The site on this SCP2 domain-containing protein from an Actinomycetes bacterium posed a mixed chemical problem. Nonpolar side chains on a helix and strands lay among acidic residues and lysine-bearing loops, so a binder had to cover hydrophobic surface while accommodating charge. The binder was an antibody Fv. All structures and binding changes described here were predicted by computation, not observed in experiments.

Target sequence: MKLLSDEWLAFVSEQAAALPRSEGASLVMQHVVSGSPSGKVQCWVELRDGELVDLAVGKRADATCTITWTYEDALAALRGADLDVAFMRGRLKLDGDYRSFMYDLRPVFASPEGQALLAAVRSVTED

Starting Fv: VH: EVQLVESGGVLVKPGGSLKLSCAASGFVFKFYALSWVRQTPEKRLEWVATINSQQKKPYYTDDVKGRFTVSRDNARNNLFLQMSHLRSEDTGIYYCSRSEGTDSLKFWGRGTTLTVSS VL: DIQMTQSPTSLSVSVGETVTITCRISENADDDLAWYQQKEGKSPQLLVYAADNLEDGVPSRFSGSGSGTQYSLKINSLQSEDFGNYYCQHDDSGLVTFGGGTKVEIK

Here is the predicted structure of the unmutated complex.
Amino acid sequence: MKLLSDEWLAFVSEQAAALPRSEGASLVMQHVVSGSPSGKVQCWVELRDGELVDLAVGKRADATCTITWTYEDALAALRGADLDVAFMRGRLKLDGDYRSFMYDLRPVFASPEGQALLAAVRSVTED
Amino acid sequence: EVQLVESGGVLVKPGGSLKLSCAASGFVFKFYALSWVRQTPEKRLEWVATINSQQKKPYYTDDVKGRFTVSRDNARNNLFLQMSHLRSEDTGIYYCSRSEGTDSLKFWGRGTTLTVSS
Amino acid sequence: DIQMTQSPTSLSVSVGETVTITCRISENADDDLAWYQQKEGKSPQLLVYAADNLEDGVPSRFSGSGSGTQYSLKINSLQSEDFGNYYCQHDDSGLVTFGGGTKVEIK
């Protein structure tokens, strides 16, 4: 599956159903991805207490956090690149409530269910 | 393949009401914002309304606010435009279109024609 | 209110000529600008997205350029199938605006 394709988004949405409840992990993330096969592509994800509420293609005006990165940097993050290092090196730009993205989501992705999600998504994502 | 098929356009008298439909297939409907765009007899394209997957906030052009309601049925892959208090300037071809992640409208239906005339 | 001014309103040209259509926007569009072609009796078709990205299957004689408040569509060596109407479009956080259109017709 290509990163950010319909098939990929559907798979992520399906896998996210297994994520544990995580109080305080609530945000609307706007992703702005440059350098994809289609150029600049946008999508957004809404989480409420760690649970996936919705995800969709395009812009969302009431996003609480905007994450800007390249297609290759997003792939690298999926494969385990350190997000703190990526942010400090300028490979990842964060606007708005970036603390919700960087810190409130840590318990979600550190959980066994979060690690299983990342592994499953990584296994189906094309380089 | 992505398909969008509009229906329901007819001749209506001024002040009348009408509901347009758009049947979608070939993509995961709930992942995309959908738009109604109309084309006037003078060939101008006018954006009418957009609705996202959660229907949190539909957006309307000022001209139709309070008269038109956009809605969607994600279970049946349908987009709707409920129109009331129709005016002659609402006459046109109504297109259903899908918003892309590139902030463009790649897929368009064939359109359905609304005529508002006495 | 976003104001978009598309020029010229019409062009009368011959096959083989090069044409440029311009779209001016009252505020910075941040490259969120698309170009569409509409042939008689057909739905609009996407040519260019994000200012300068050519949609798959669109001939390379079409190109988009510009930034900020001014954008252009260029057609090099115009062909007989290129006659029709052209529109620019901007999306400002879900609020969509189209240019007034440009009719390209046979001289």
């Amino acid at each position: 599956m290509k990163l950010l394709s319909d098939e990929w988004l559907a798979f992520v949405s399906e896998q996210a159903a297994a994520l544990p409840r995580s109080e305080g992990a609530s945000l609307v993330m706007q992703h702005v991805v440059s350098g994809s096969p289609s150029g600049k592509v946008q999508c957004w994800v809404e989480l409420r207490d760690g649970e996936l509420v919705d995800l969709a293609v395009g812009k969302r005006a009431d996003a609480t956090c905007t994450i800007t990165w390249t297609y290759e940097d997003a792939l690298a993050a999926l494969r385990g690149a350190d997000l703190d290092v990526a942010f400090m090196r300028g490979r990842l730009k964060l606007d708005g409530d970036y603390r919700s993205f960087m810190y409130d989501l840590r318990p979600v992705f550190a959980s066994p269910e979060g690690q299983a999600l990342l592994a499953a998504v990584r296994s189906v994502t094309e380089d | 393949e992505v398909q969008l098929v509009e229906s329901g356009g007819v001749l209506v008298k001024p002040g009348g009401s009408l509901k347009l439909s758009c049947a979608a297939s070939g993509f995961v409907f709930k992942f995309y914002a959908l738009s109604w765009v109309r084309q006037t007899p003078e060939k101008r394209l006018e954006w009418v309304a957009t609705i996202n997957s959660q229907q949190k906030k539909p957006y309307y052009t000022d001209d139709v606010k309070g008269r038109f309601t956009v809605s969607r049925d994600n279970a049946r892959n349908n987009l709707f435009l409920q129109m009331s208090h129709l005016r002659s300037e609402d006459t046109g071809i109504y297109y259903c279109s899908r918003s892309e992640g590139t902030d463009s409208l790649k897929f368009w239906g064939r359109g359905t024609t609304l005529t508002v005339s006495s | 209110d976003i104001q978009m001014t598309q020029s010229p309103t019409s062009l009368s040209v011959s096959v083989g000529e090069t044409v440029t259509i311009t779209c001016r926007i009252s505020e910075n569009a941040d490259d969120d600008l698309a170009w569409y072609q509409q042939k008689e009796g057909k739905s609009p078709q996407l040519l260019v997205y994000a200012a300068d990205n050519l949609e798959d299957g669109v001939p390379s004689r079409f190109s988009g350029s510009g930034s900020g408040t001014q954008y252009s569509l260029k057609i090099n060596s115009l062909q007989s199938e290129d006659f029709g109407n052209y529109y620019c479009q901007h999306d400002d956080s879900g609020l969509v605006t189209f240019g007034g259109g440009t009719k390209v017709e046979i001289k």

Binder residues carry the prefix H: (heavy chain) or L: (light chain), and target residues carry none. Numbering is sequential along each chain. Each trial was made from, and compared with, the best design so far, termed the reference.

## Trial 1: H:Gly101

With tyrosine in place of H:Gly101, in CDR-H3, the binder was predicted to underperform the reference by a wide margin. Glycine had formed a backbone-to-backbone hydrogen bond with strand residue Gln42. The variant could not be placed reliably on the target, so no contacts explained the result, although the ring may have been hard to accommodate.

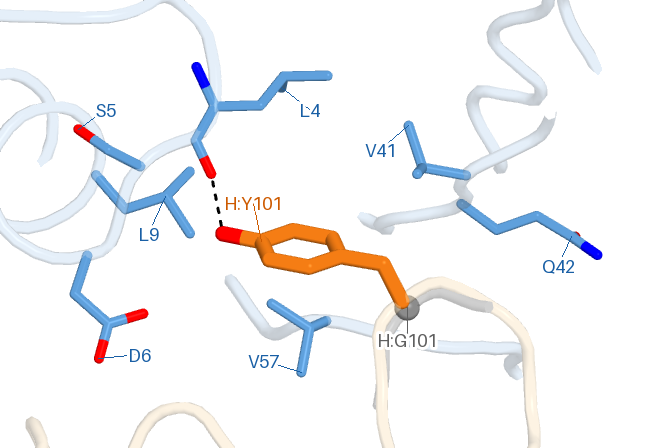
Tyrosine in place of H:Gly101 near Val41, Gln42 and Val57, with the old side chain in gray, the new one in orange and target residues in blue. In every panel, a dashed line is a polar contact in that particular model; the text follows the consensus of the predictions, so the two can differ.

## Trial 2: H:Gly101

Following introduction of isoleucine in place of H:Gly101, the complex showed impaired predicted binding. Isoleucine kept the backbone bond and packed against Val41, Gln42 and Val57. Elsewhere, H:Gln54 reached Trp44 and L:Asp30 engaged Lys40, but L:Tyr49 lost its hydrogen bond to the Ser38 backbone. The added packing apparently did not offset the rearrangement.

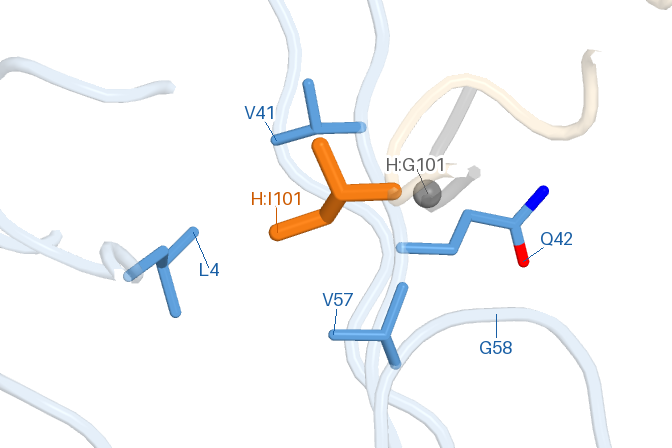
Isoleucine in place of H:Gly101, with Val41, Gln42 and Val57.

## Trial 3: L:Asn53

Per the model, tyrosine in place of L:Asn53, in CDR-L2, moved binding upward. Asparagine had only grazed Gly39, whereas tyrosine packed against it. Glycine leaves the loop backbone exposed, which probably suited a flat ring. The variant became the reference.

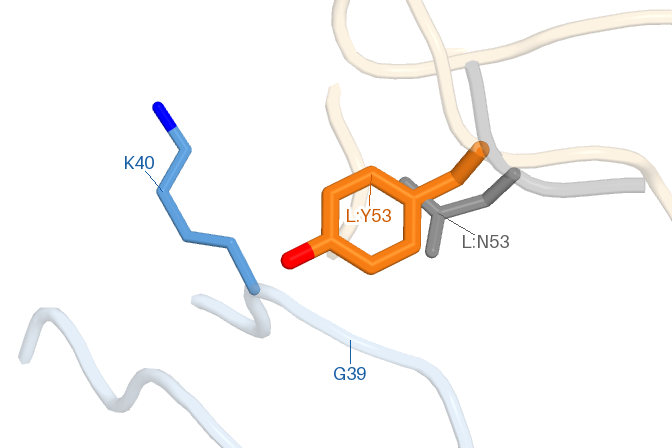
Tyrosine in place of L:Asn53, with Gly39 and Lys40.

## Trial 4: H:Asp103

For glycine in place of H:Asp103, in CDR-H3, the computed verdict was a gain. Aspartate had hydrogen-bonded to Gln42 and formed a salt bridge with Lys59, while glycine only brushed Lys59. H:Gly101 also lost its backbone bond to Gln42, but H:Thr102 and L:Tyr53 now packed against Lys40. A more flexible loop, or relief from the cost of desolvating a carboxylate, may have outweighed the lost bonds. The mutation was carried forward.

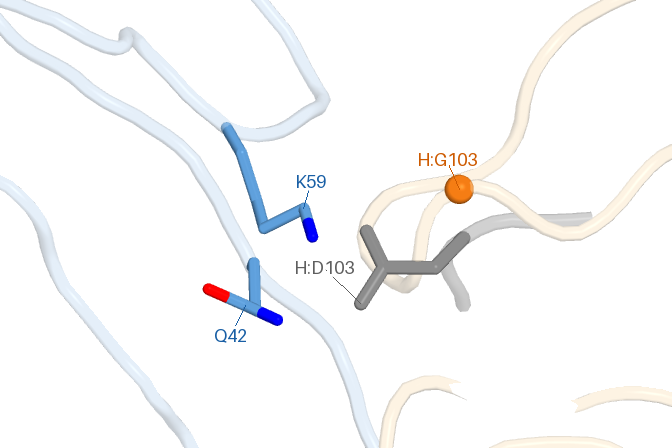
Glycine in place of H:Asp103, with Gln42 and Lys59.

## Trial 5: H:Gly101

The variant with methionine in place of H:Gly101 looked, in the model, like a worse binder than the reference. Glycine had made only light contacts. Methionine packed against Leu4, Leu9, Val41 and Val57 and restored the Gln42 backbone bond, but the Fv shifted. Despite new polar contacts with Asp54 and Lys40, H:Val28 lost Asp6 and H:Thr102 lost Lys40, suggesting that this side chain fitted at the expense of other contacts.

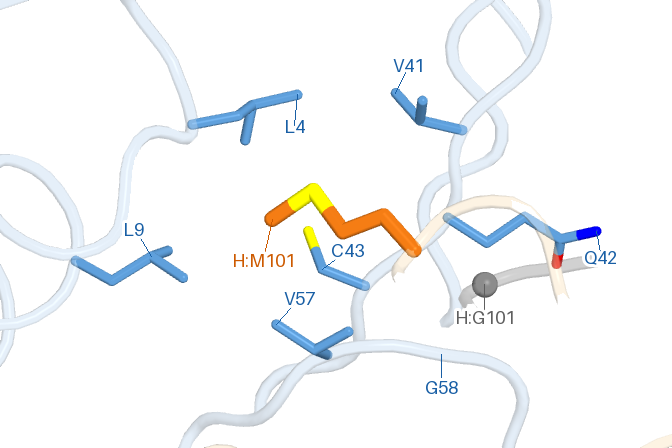
Methionine in place of H:Gly101, with Leu4, Leu9, Val41 and Val57.

## Trial 6: H:Gln54

Assessed with tyrosine in place of H:Gln54, in CDR-H2, the binder was predicted to outperform the reference. Glutamine had hydrogen-bonded to the target's Asp54. Tyrosine instead packed against Trp44 and Arg60, and H:Phe31 gained contact with Asp6. An aromatic ring can pair favorably with both indole and guanidinium groups, a plausible source of the gain. This design became the reference.

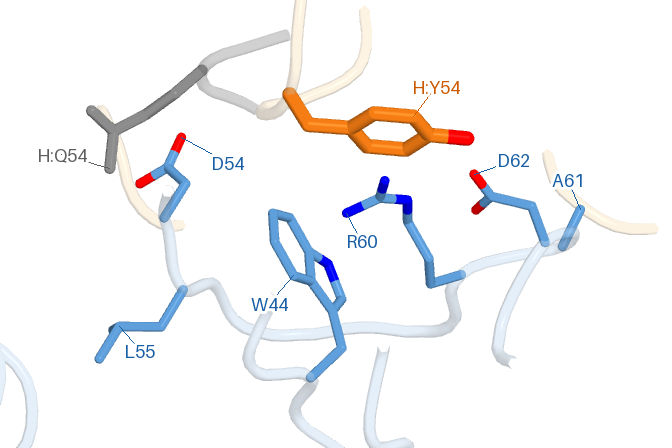
Tyrosine in place of H:Gln54, with Trp44, Asp54 and Arg60.

## Trial 7: H:Tyr54

Following placement of phenylalanine in place of H:Tyr54, modelled binding was impaired. The ring still packed against Trp44 and Arg60, although H:Phe31 lost Asp6. The local contacts did not explain the difference, but the hydroxyl may have suited the charged surroundings.

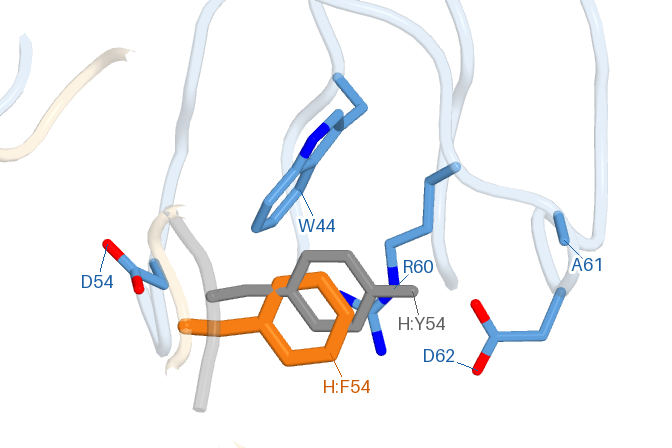
Phenylalanine in place of H:Tyr54, with Trp44 and Arg60.

## Trial 8: L:Asp30

According to the model, glutamine in place of L:Asp30, in CDR-L1, moved binding downward. Aspartate had formed a salt bridge with Lys59, whereas neutral glutamine made no persistent contact, and H:Phe31 again lost Asp6. Negative charge here appeared useful opposite the lysine.

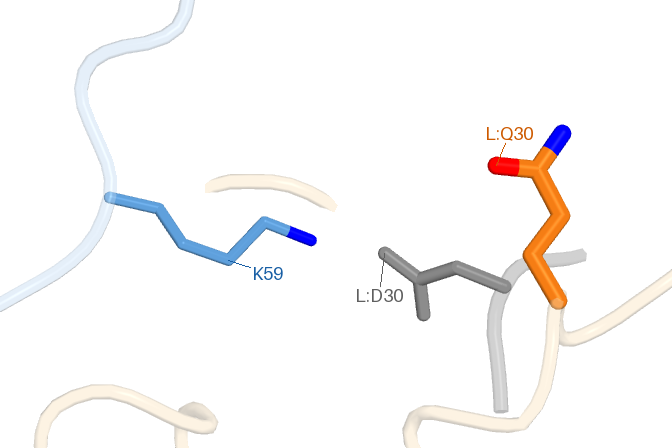
Glutamine in place of L:Asp30, with Lys59.

## Trial 9: H:Phe31

For leucine in place of H:Phe31, in CDR-H1, the predicted verdict was a loss. Phenylalanine had covered Asp6, Leu9 and Ala10 on the helix and Leu55 on a strand. Leucine kept the backbone bond to Val57 but no longer reached Ala10 or Leu55, and H:Val28 lost Asp6. New light-chain packing at Gly39 and Lys40 did not compensate. The larger ring seemed necessary to span helix and strand.

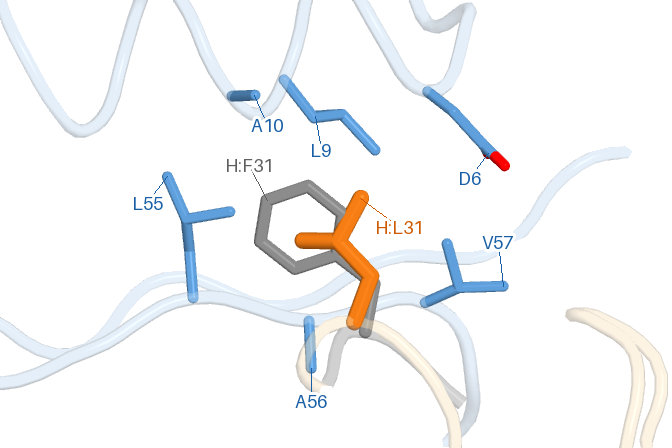
Leucine in place of H:Phe31, with Asp6, Leu9, Ala10 and Leu55.

## Trial 10: H:Val28

The variant with isoleucine in place of H:Val28, in CDR-H1, was predicted to be a better binder than the reference. Isoleucine kept valine's packing against Asp6 but not its backbone hydrogen bond. Meanwhile, L:Asp32 gained a hydrogen bond to Gln42 and L:Asp91 a salt bridge with Lys59. The benefit may therefore have come from a small adjustment across the interface. The mutation was retained.

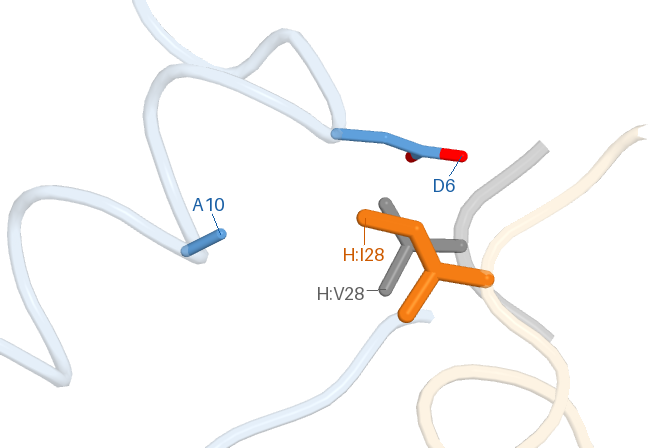
Isoleucine in place of H:Val28, with Asp6 and Ala10.

## Trial 11: H:Tyr54

With asparagine in place of H:Tyr54, the binder underperformed the reference in the model. Asparagine still packed against Trp44 but not Arg60, and H:Phe31 lost Asp6 and Ala56. Polarity without the reach of a ring appeared insufficient.

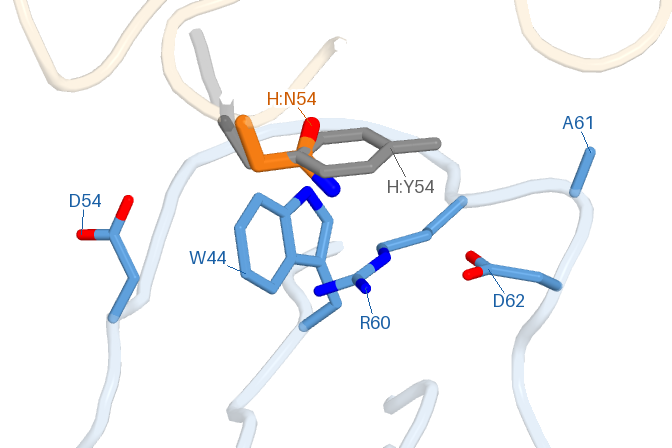
Asparagine in place of H:Tyr54, with Trp44 and Arg60.

## Trial 12: L:Tyr53

Following introduction of lysine in place of L:Tyr53, the complex showed severely impaired predicted binding. Tyrosine had packed against Gly39 and Lys40, whereas lysine held no lasting contact. A regained hydrogen bond from the H:Gly101 backbone to Gln42 did not make up the difference. Repulsion from Lys40 probably compounded the loss of the ring.

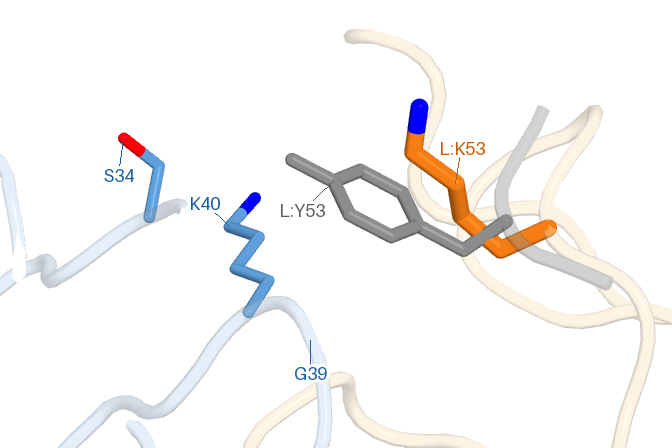
Lysine in place of L:Tyr53, with Gly39 and Lys40.

## Trial 13: H:Tyr54

Per the model, leucine in place of H:Tyr54 moved binding sharply downward. Leucine packed against the target's Asp54 instead of Trp44 and Arg60, setting a nonpolar group beside a carboxylate. H:Phe31 lost Asp6 and Ala56, and the L:Asp91 salt bridge with Lys59 disappeared. Hydrophobicity alone seemed a poor substitute for tyrosine.

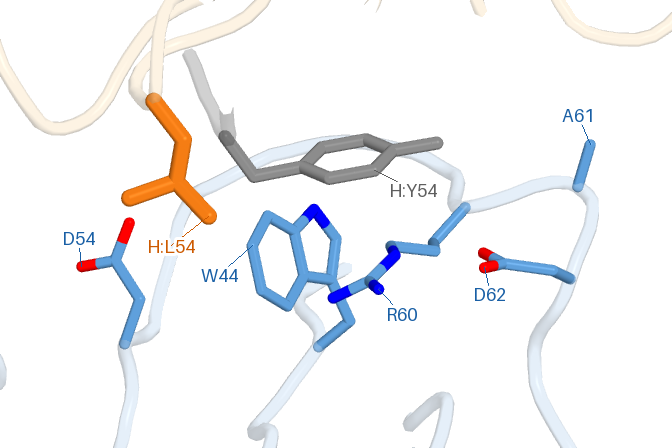
Leucine in place of H:Tyr54, with Trp44, Asp54 and Arg60.

## Trial 14: H:Gly101

For glutamine in place of H:Gly101, the computed verdict was a large loss. Where glycine had touched lightly, glutamine packed against Val41 and Val57 and hydrogen-bonded to the backbones of Leu4 and Gln42. However, the Fv shifted: L:Asp30 exchanged Lys59 for Lys40, H:Thr102 lost Lys40, and H:Phe31 lost Ala56. As with methionine, displacement appeared to cost more than the new contacts returned.

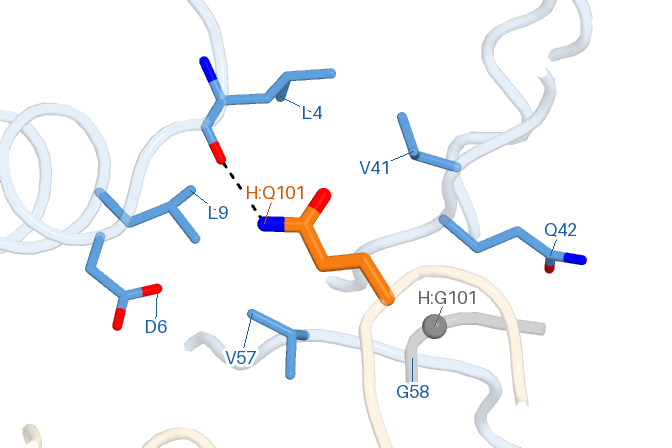
Glutamine in place of H:Gly101, with Leu4, Val41, Gln42 and Val57.

## Trial 15: H:Ser99, H:Gly101, H:Thr102 and L:Leu33

This variant combined leucine in place of H:Ser99, histidine in place of H:Gly101, methionine in place of H:Thr102 and isoleucine in place of L:Leu33, and it looked in the model like a better binder than the reference. Histidine packed against Val41 and Val57 and hydrogen-bonded with Gln42. Methionine extended threonine's contact with Lys40 to Val41 and Gln42. Neither H:99 nor L:33 had a stable target contact before or after.

L:Asp32 lost its bonds to Lys40 and Gln42, and L:Asp91 lost a backbone hydrogen bond to Lys59. Fuller coverage of the strand by CDR-H3 may have outweighed these losses, but no single mutation could be credited. All four were carried forward.

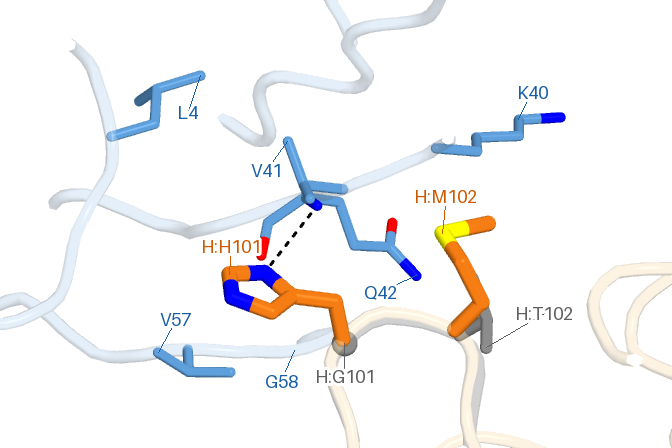
Histidine in place of H:Gly101 and methionine in place of H:Thr102, with Lys40, Val41, Gln42 and Val57.

## Trial 16: L:Ala50

Assessed with leucine in place of L:Ala50, in CDR-L2, the binder was predicted to fall far short of the reference. Alanine had only skimmed Lys40. Leucine packed against it, but L:Tyr53 lost its own packing there, L:Tyr49 lost its hydrogen bond to the Lys40 backbone, and L:Ser93 lost Ala61. The added bulk probably crowded out its neighbors.

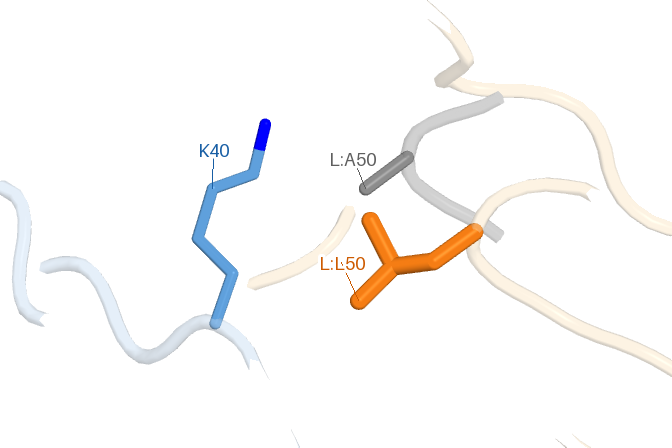
Leucine in place of L:Ala50, with Lys40.

## The final design

The best design was that of trial 15, which was predicted to bind far better than the starting Fv through a confidently modelled interface. It retained the mutations of trials 3, 4, 6, 10 and 15.

Final Fv: VH: EVQLVESGGVLVKPGGSLKLSCAASGFIFKFYALSWVRQTPEKRLEWVATINSYQKKPYYTDDVKGRFTVSRDNARNNLFLQMSHLRSEDTGIYYCSRLEHMGSLKFWGRGTTLTVSS VL: DIQMTQSPTSLSVSVGETVTITCRISENADDDIAWYQQKEGKSPQLLVYAADYLEDGVPSRFSGSGSGTQYSLKINSLQSEDFGNYYCQHDDSGLVTFGGGTKVEIK

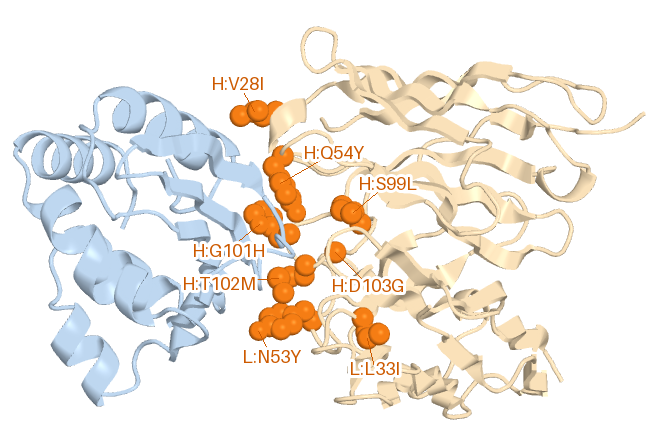
The final complex, with the target in pale blue, the binder in pale orange and side chains that differ from the start as orange spheres.

## What the predictions favored

The predictions favored aromatic side chains at three places: phenylalanine at H:31 across Leu9, Ala10 and Leu55, tyrosine at H:54 against Trp44 and Arg60, and tyrosine at L:53 over Gly39 and Lys40. H:Ile28 and H:Tyr32 flanked Asp6, while framework residue L:Tyr49 bonded to the Ser38 and Lys40 backbones. H:His101 and H:Met102 covered Val41 and Gln42, although they were tested only within a combination.

The value of charge depended on position. Aspartate was preferred to glutamine at L:30, and L:Asp32 paired with Lys59, yet glycine was preferred to aspartate at H:103. The predictions argued against lysine at L:53, extra bulk at L:50, non-aromatic replacements at H:31 and H:54, and removal of the H:Tyr54 hydroxyl. They also disfavored enlarging H:101 on its own, where new contacts repeatedly came at the cost of established ones.